The target is a DUF4253 domain-containing protein from Actinomycetes.

Target sequence: MGWQGPVNHHPPSPLSAMLRSWEDRFGVRVVRVGFDTLDVSVAAPPVTEEHALHVAAEHFAFCPDNVQQGPETLREYAKAIQGGNSWSFWWD

Starting minibinder sequence: SNNVKVYQLRDTLTDGDNTYRLHAVFEVEGDNPEPIVAIVTDLTKGRLLETVSPKSVDDDTATFEINGKTVTYDKKALLDSARNGRVFIDAAEQ

Co-folded model of the target and the binder:
Amino acid sequence: MGWQGPVNHHPPSPLSAMLRSWEDRFGVRVVRVGFDTLDVSVAAPPVTEEHALHVAAEHFAFCPDNVQQGPETLREYAKAIQGGNSWSFWWD
Amino acid sequence: SNNVKVYQLRDTLTDGDNTYRLHAVFEVEGDNPEPIVAIVTDLTKGRLLETVSPKSVDDDTATFEINGKTVTYDKKALLDSARNGRVFIDAAEQ
Repeated sequence: MGWQGPVNHHPPSPLSAMLRSWEDRFGVRVVRVGFDTLDVSVAAPPVTEEHALHVAAEHFAFCPDNVQQGPETLREYAKAIQGGNSWSFWWD
Repeated sequence: SNNVKVYQLRDTLTDGDNTYRLHAVFEVEGDNPEPIVAIVTDLTKGRLLETVSPKSVDDDTATFEINGKTVTYDKKALLDSARNGRVFIDAAEQ
């Protein structure tokens, strides 16, 4: 079943809420955790332009550096993740 | 170069016993802020509730319908926040 790890007394962060939503909606699974990086596999990615744009905004909220230091617009970021089976995040 | 920059406004709202986080994501090109998406998280339950496009956008405002309620952002305020490095807008008018 699901491993929960040590429980803390704080409500879940917006970041953990985002990852849980992605697990439920897209079949996201963490495949690598680095010092300042996170790589996930995506079993069922967003496939329409509008859905990919919504997910790109969620990525921006989760990891602003991915958008601001990469393609710099949500639409270009959305094109890169539309139909993609892997997401990589980097915090500067 | 495009001169398009992406920004987000974060706001925290309470309704009864529940606390919510609202992210308004918008882009600015020149003097024109374009709201793109609003993201709503229930921080109390730790659940992403919705991510939505604007219901309407006119010259002065962008309006989202979130959980049956209207949330309105003033475009001039978004632009001022982006230019001054401040991306917090008071949600008292919701």

Every structure and outcome described here comes from computational prediction, and no affinity was measured.

The first round made four substitutions in the binder: Arg21 to Glu, Glu27 to Tyr, Leu43 to Glu and Leu48 to Phe. Once they were introduced, the predicted interaction with the target weakened sharply. Glu27, on strand 2, had hydrogen-bonded to the backbone of target Leu74, whereas Tyr only grazed target Arg75. Loop residue 43 lost most of its contact with target Pro14, which Glu21 now packed against. On strand 4, Phe48 kept the leucine's contacts with target Met18 and Ser21 and also reached Arg25. The lost hydrogen bond was a plausible cost, but no single substitution could be blamed, and the starting design was kept.

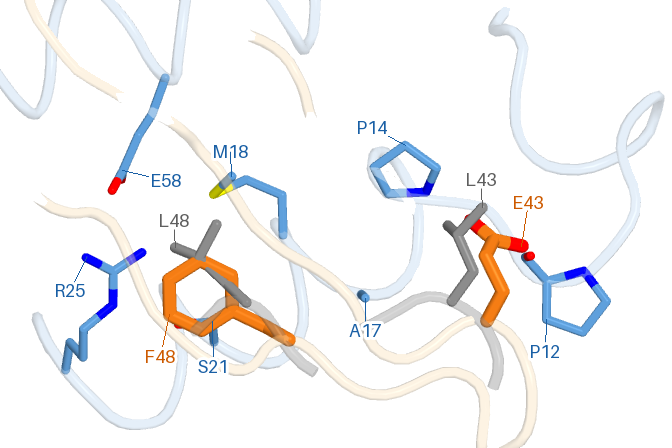
Binder Leu48 to Phe and Leu43 to Glu near target Pro14, Met18, Ser21 and Arg25, with old side chains in gray, new ones in orange and target residues in blue. The close-ups each come from a single predicted structure, whose polar contacts are dashed; the description keeps to bonds found in a majority of the models.

Round 2 changed Phe26 to Tyr and Val52 to Ala. The predicted affinity trailed that of the starting design. Position 26, on strand 2, had no steady target contact with either ring, and loop position 52 only brushed target His54 before and after. Nearby packing rearranged, and binder Gln8 lost its hydrogen bond to the backbone of target Phe60. Any effect was probably indirect, and both substitutions were dropped.

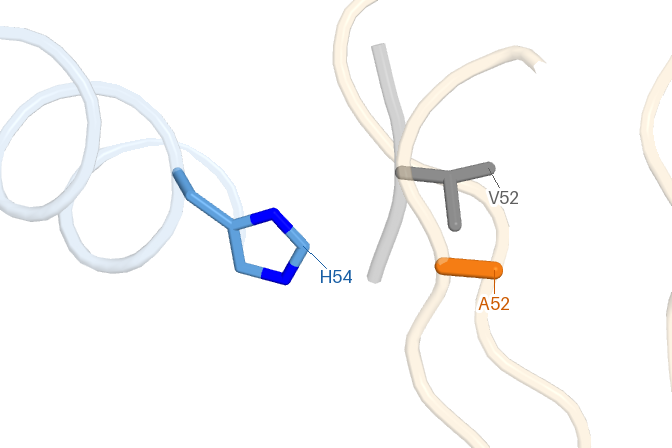
Binder Val52 to Ala beside target His54.

Round 3 combined Tyr7 to Phe, Gly46 to Asn, Arg47 to Glu and Val57 to Ile. Given these substitutions, the model expected improved binding. Gly46, on strand 4, had offered only a backbone hydrogen bond to target Arg20. Asn kept that bond, packed against target Ser13, and hydrogen-bonded to the Ser13 backbone and to Ser16. A small amide, able to both donate and accept hydrogen bonds, seemed well suited to this polar patch. Positions 7 and 47 remained marginal to the interface, and 57 stayed out of contact. Asn46 was the most visible explanation, though it was not tested alone. All four were carried forward in the new best design so far.

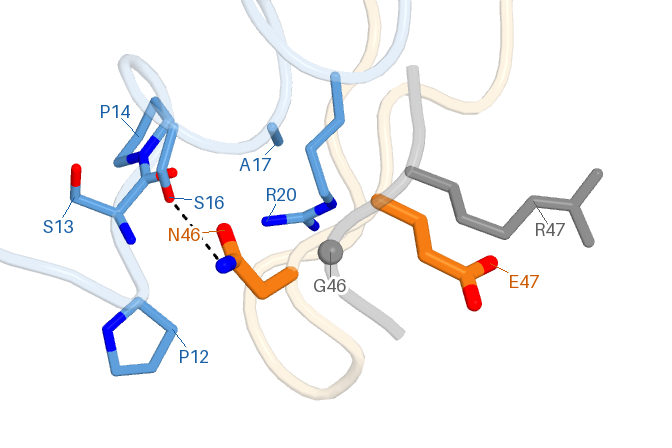
Binder Gly46 to Asn and Arg47 to Glu near target Ser13, Ser16, Ala17 and Arg20.

Round 4 tested Thr41 to His, on strand 3. The substitution was predicted to stabilize the complex. Threonine had scarcely reached target Pro14 and Ala17, while histidine packed against Pro14, probably because its flat ring offered a better surface for the proline. Elsewhere, binder Leu43 lost its packing on Pro14, binder Lys5 gained a salt bridge with target Glu72, and binder Glu27 settled against target Thr73 and Leu74. His41 joined the best design so far.

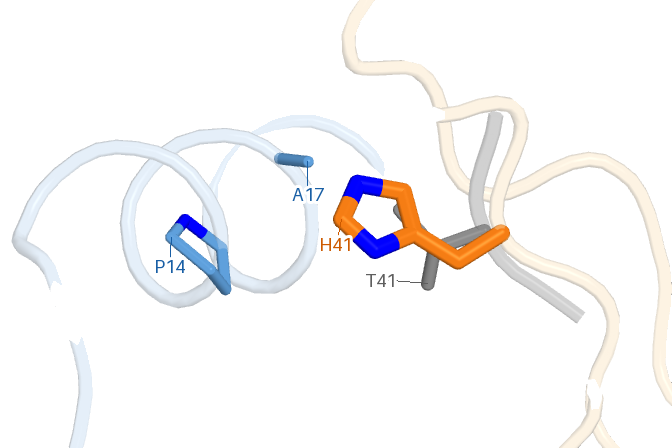
Binder Thr41 to His beside target Pro14 and Ala17.

In round 5, Phe7 to Tyr restored the original residue on strand 1, alongside Asp59 to Glu in a loop. With these in place, the modelled interaction weakened. Either ring at position 7 made only glancing contact with target Phe60, and neither acid at 59 had a steady partner. The binder lost the salt bridge from Lys5 to target Glu72 and some of the contacts of Glu27, but how the substitutions caused this was unclear. Neither was kept.

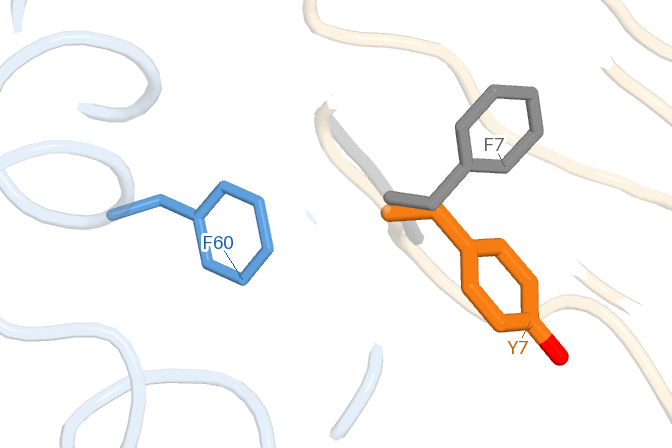
Binder Phe7 to Tyr near target Phe60.

Round 6 paired Val37 to Gly with Ser53 to Asp. The computed affinity fell far below that of the best design so far. Val37, on strand 3, had packed against target His54, while glycine only skimmed target Ala57, and the binder shifted on the target. Loop position 53 touched His54 lightly with either side chain. Glycine removes nonpolar surface and tends to destabilize a strand, so it was the likelier cause, although Asp53 may have contributed. The pair was discarded.

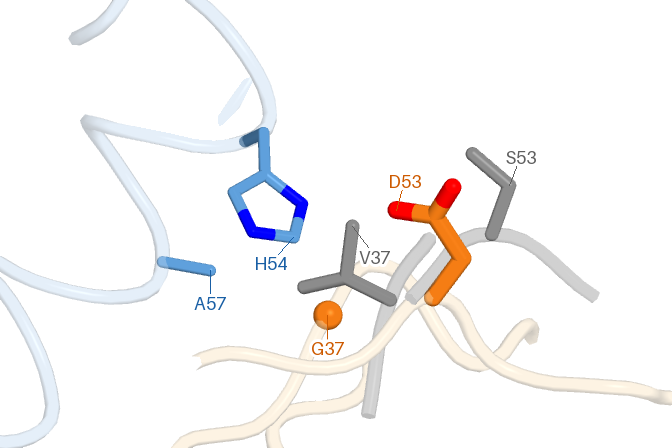
Binder Val37 to Gly and Ser53 to Asp near target His54 and Ala57.

Round 7 tried Phe7 to Ile and Val37 to Tyr. For this pair, the model expected diminished binding. Tyr37 extended the valine's contact with target His54 to Leu53 and Ala57, while Ile7 remained as peripheral to target Phe60 as the ring had been. Binder Glu27, however, stopped packing against target Leu74. The bulky tyrosine may have disturbed the fit, or the binder may have needed Phe7. Broader contact had not meant a better design, and neither substitution was retained.

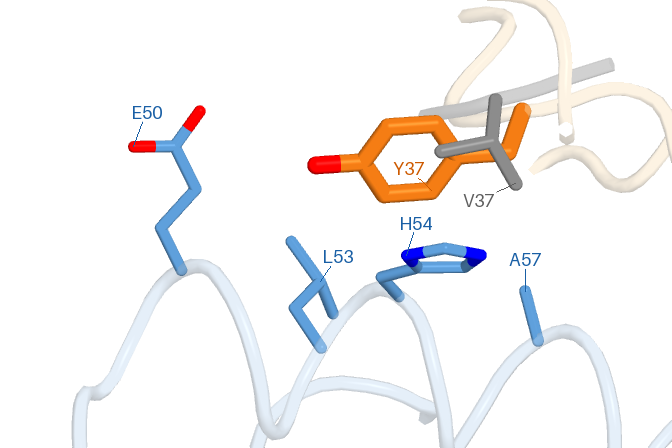
Binder Val37 to Tyr near target Leu53, His54 and Ala57.

Round 8 returned to Val52 to Ala, this time alone. It was predicted to destabilize the complex. Neither residue had steady contact with the target, yet binder Lys5 lost its salt bridge with target Glu72 and binder Ile36 came away from target Leu74. The valine may have supported the binder's own structure, which would also fit round 2, so a residue outside the interface was not necessarily free to change. Val52 stayed.

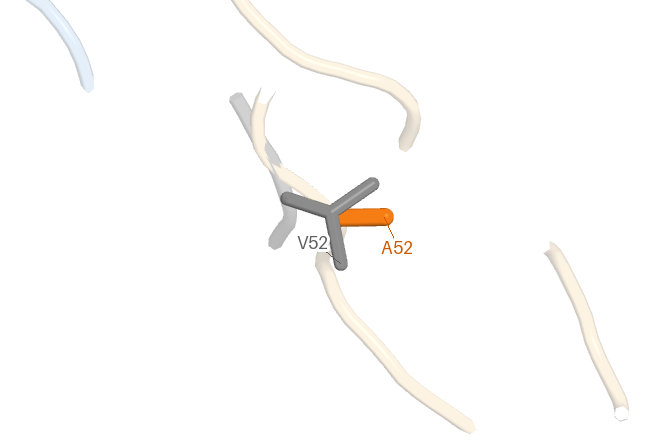
Binder Val52 to Ala, with no target residue close enough to be drawn.

Round 9 changed Asn46 to Met and Glu47 to Arg. Once both were introduced, the predicted interaction became much weaker. Methionine still packed against target Ser13, but the hydrogen bonds from position 46 to target Ser13, Ser16 and Arg20 all disappeared. Position 47, back to its original arginine, remained at the fringe of target Ala17. The result supported the idea that this patch favors a polar partner at 46, though the charge reversal at 47 could not be excluded. Asn46 and Glu47 were kept.

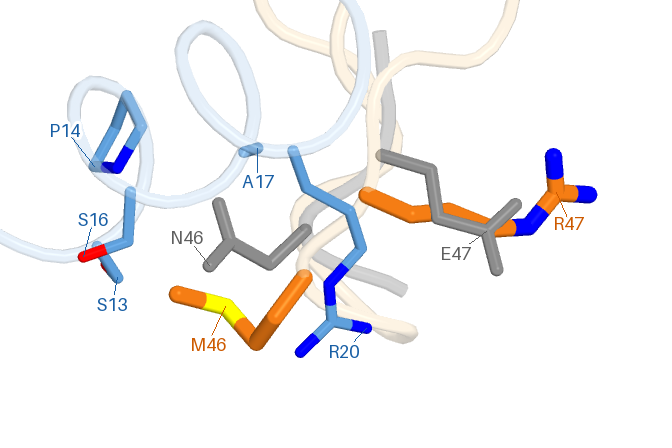
Binder Asn46 to Met and Glu47 to Arg near target Ser13, Ser16, Ala17 and Arg20.

Round 10 tested Arg10 to Gln, on strand 1. The predicted affinity roughly equalled that of the best design so far. Arginine had made only faint contact with target His10, and glutamine made no steady contact, so there was apparently little to lose. With no clear gain, Arg10 remained.

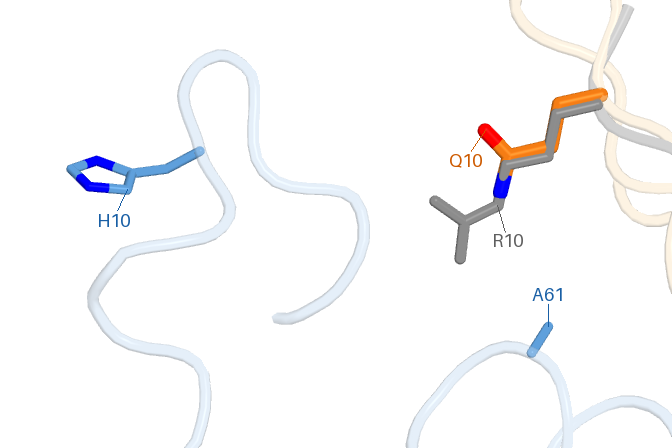
Binder Arg10 to Gln near target His10 and Ala61.

Round 11 made the substitution Ile36 to Trp, on strand 3. Given this change, the model expected greatly diminished binding. Isoleucine had packed against target Leu53 and Leu74, whereas tryptophan found no steady contact at all. Binder Glu27 also lost contacts with target Leu74 and Arg75, and binder Glu34 lost its salt bridge with Arg75. The indole was probably too large to sit against the leucines, and disrupted the neighboring polar contacts as well. Ile36 was retained.

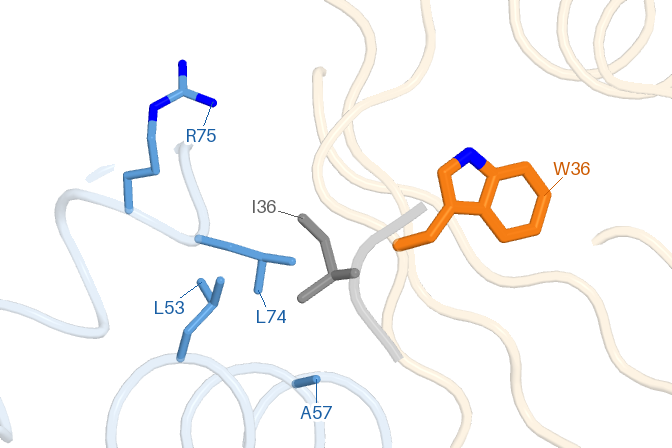
Binder Ile36 to Trp near target Leu53, Leu74 and Arg75.

Round 12 combined Leu9 to Val with His23 to Tyr. Together they were predicted to stabilize the complex. Position 9, on strand 1, had no steady target contact in either form. On strand 2, Tyr23 packed against target Ala61 as histidine had, and binder Ile39 regained packing on target Ala57. The larger ring may have covered the alanine better, or valine may have favored the strand, but the contacts did not settle the matter. Both entered the best design so far.

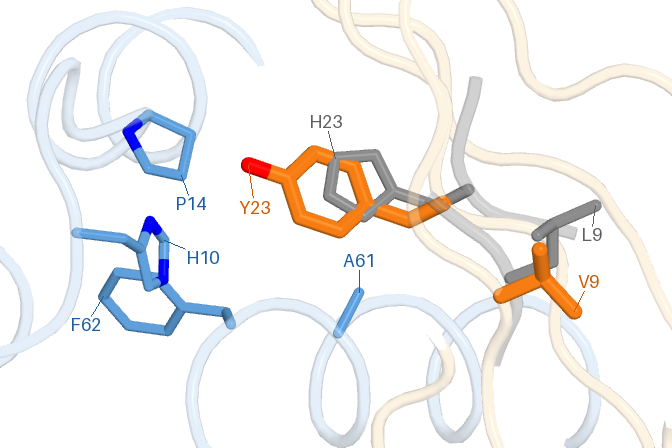
Binder His23 to Tyr and Leu9 to Val near target His10, Pro14, Ala61 and Phe62.

Round 13 tried Lys5 to Glu, in the loop before strand 1. With the charge reversed, the modelled interaction weakened. Both side chains packed against target Glu72 and Thr73, but only lysine formed a salt bridge with Glu72. Because the packing survived, replacing an attraction with a pair of like charges was the likely cause. Lys5 was kept.

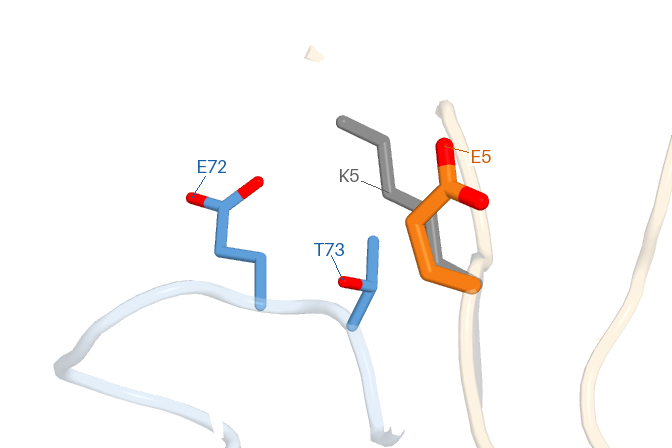
Binder Lys5 to Glu beside target Glu72 and Thr73.

Round 14 paired Ile39 to Leu with Asn46 to Asp. The computed affinity trailed that of the best design so far. On strand 3, leucine kept the contact with target Glu58 but traded target Ala57 for Met18. Asp46 retained the backbone hydrogen bond to target Arg20 and added a salt bridge with it, while losing the hydrogen bond to target Ser16. The new charge pair evidently did not make up for the altered packing, the lost bond, or both. Neither substitution was carried forward.

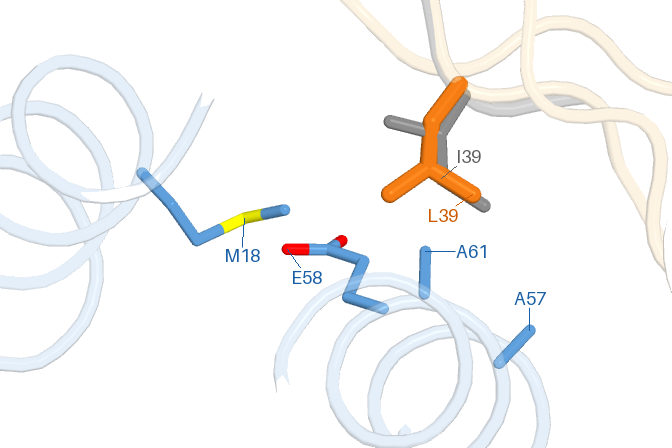
Binder Ile39 to Leu near target Met18, Ala57 and Glu58.

Round 15 brought together Glu27 to Arg, Glu34 to Gln, Ile36 to Gln and Val37 to Phe. For this variant, the model expected far poorer binding. It could not place the binder reliably, so the new contacts were unknown. Previously, both glutamates had formed salt bridges with target Arg75, Ile36 had rested on target Leu53 and Leu74, and Val37 on target His54. Removing both acids, adding a positive charge and making a hydrophobic contact polar could each have hurt, as could the bulk at 37. All four were rejected.

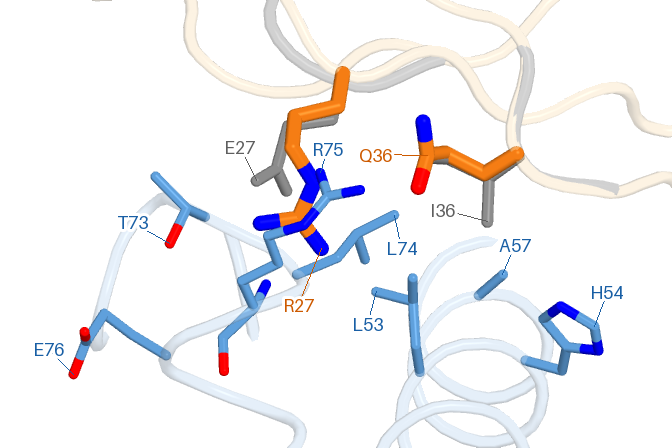
Binder Glu27 to Arg and Ile36 to Gln near target Leu53, Leu74 and Arg75, with the variant laid onto the earlier design's pose.

Round 16 examined Glu27 to Tyr alone. It was predicted to destabilize the complex severely. Glutamate had packed against target Thr73 and Leu74, hydrogen-bonded to the backbones of Leu74 and Arg75, and formed a salt bridge with Arg75. Tyrosine only packed against and hydrogen-bonded to Arg75. Binder Lys5 and Glu34 lost their salt bridges too, and a new one from binder Glu29 to Arg75 did not compensate. A carboxylate able to engage both backbone and arginine appeared to anchor this region, consistent with rounds 1 and 15. Glu27 stayed.

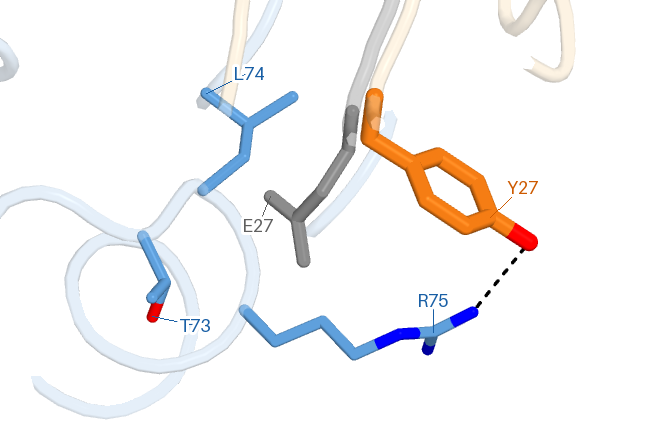
Binder Glu27 to Tyr beside target Thr73, Leu74 and Arg75.

Round 17 tested Leu48 to Tyr. Once it was introduced, the predicted interaction persisted essentially unaltered. Tyrosine kept the leucine's packing on target Ala17 and Met18 but not Ser21, and binder Asn46 lost its hydrogen bond to target Ser16. The site seemed to have room for a ring without rewarding it, and Leu48 was left in place.

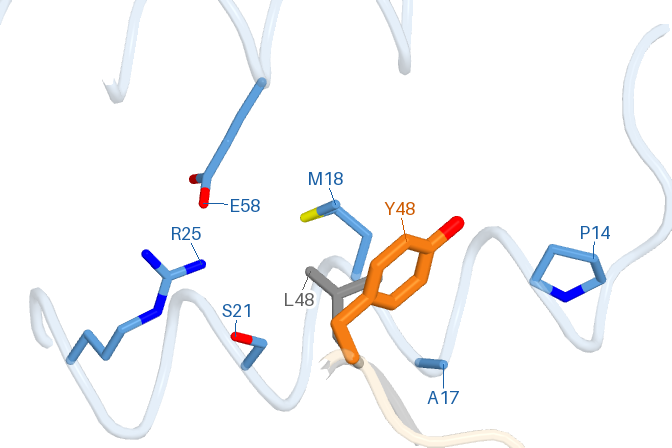
Binder Leu48 to Tyr near target Ala17, Met18 and Ser21.

Round 18 changed His41 to Val. The predicted affinity was about equal to that of the best design so far. Valine also packed against target Pro14, and binder Tyr23 gained contact with target Met18. This refined the reading of round 4, since a ring was apparently unnecessary. Valine resembles threonine in shape but lacks its hydroxyl, so presenting a suitable packing surface to the proline probably mattered more than size. His41 was kept.

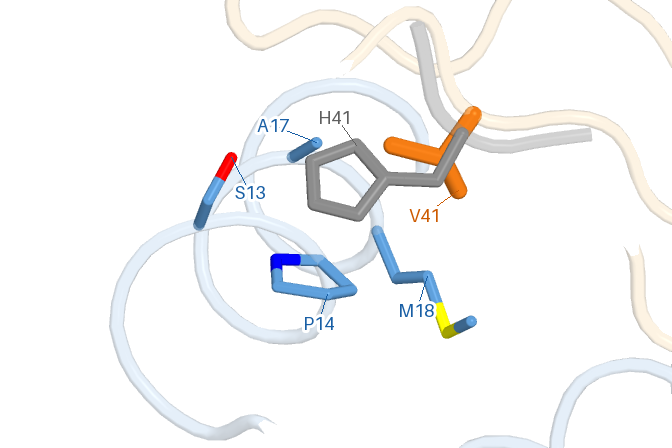
Binder His41 to Val near target Pro14, Ala17 and Met18.

The best design overall came from round 12 and was predicted to bind far better than the starting design, with a confidently modelled interface. It carried Tyr7 to Phe, Leu9 to Val, His23 to Tyr, Thr41 to His, Gly46 to Asn, Arg47 to Glu and Val57 to Ile.

Final sequence: SNNVKVFQVRDTLTDGDNTYRLYAVFEVEGDNPEPIVAIVHDLTKNELLETVSPKSIDDDTATFEINGKTVTYDKKALLDSARNGRVFIDAAEQ

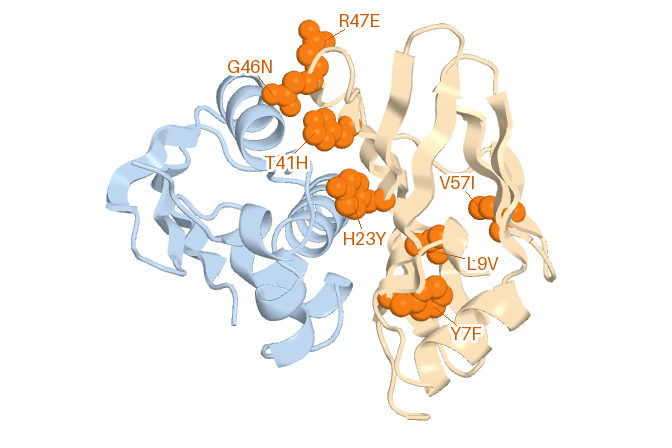
The whole final complex, with the target in pale blue, the binder in pale orange and the side chains that differ from the start as orange spheres.

Against this target, the predictions favored complementary charges around target residues 72 to 75: Glu27 engaging the backbone and Arg75, Glu34 also pairing with Arg75, and Lys5 facing Glu72. Beside these, they favored moderately sized nonpolar side chains, with binder Ile36 on target Leu53 and Leu74, Val37 on His54, and Ile39 on Ala57 and Glu58. Binder Val6, Gln8 and Val25 covered target Phe60 but were never varied, and Tyr23 lay against target Ala61. Toward the target's N terminus, the predictions favored His or Val at binder position 41 against Pro14, accepted Leu or Tyr at 48 against Ala17 and Met18, and preferred designs with a neutral, polar Asn46 beside Ser16 and Arg20.

The clearest things to avoid, each predicted to weaken binding on its own, were Tyr at binder position 27, Trp at 36, an acid at 5 and Ala at 52. Designs with Gly or an aromatic at 37, or Met or Asp at 46, also fared worse in the predictions, although those substitutions were only tested alongside others.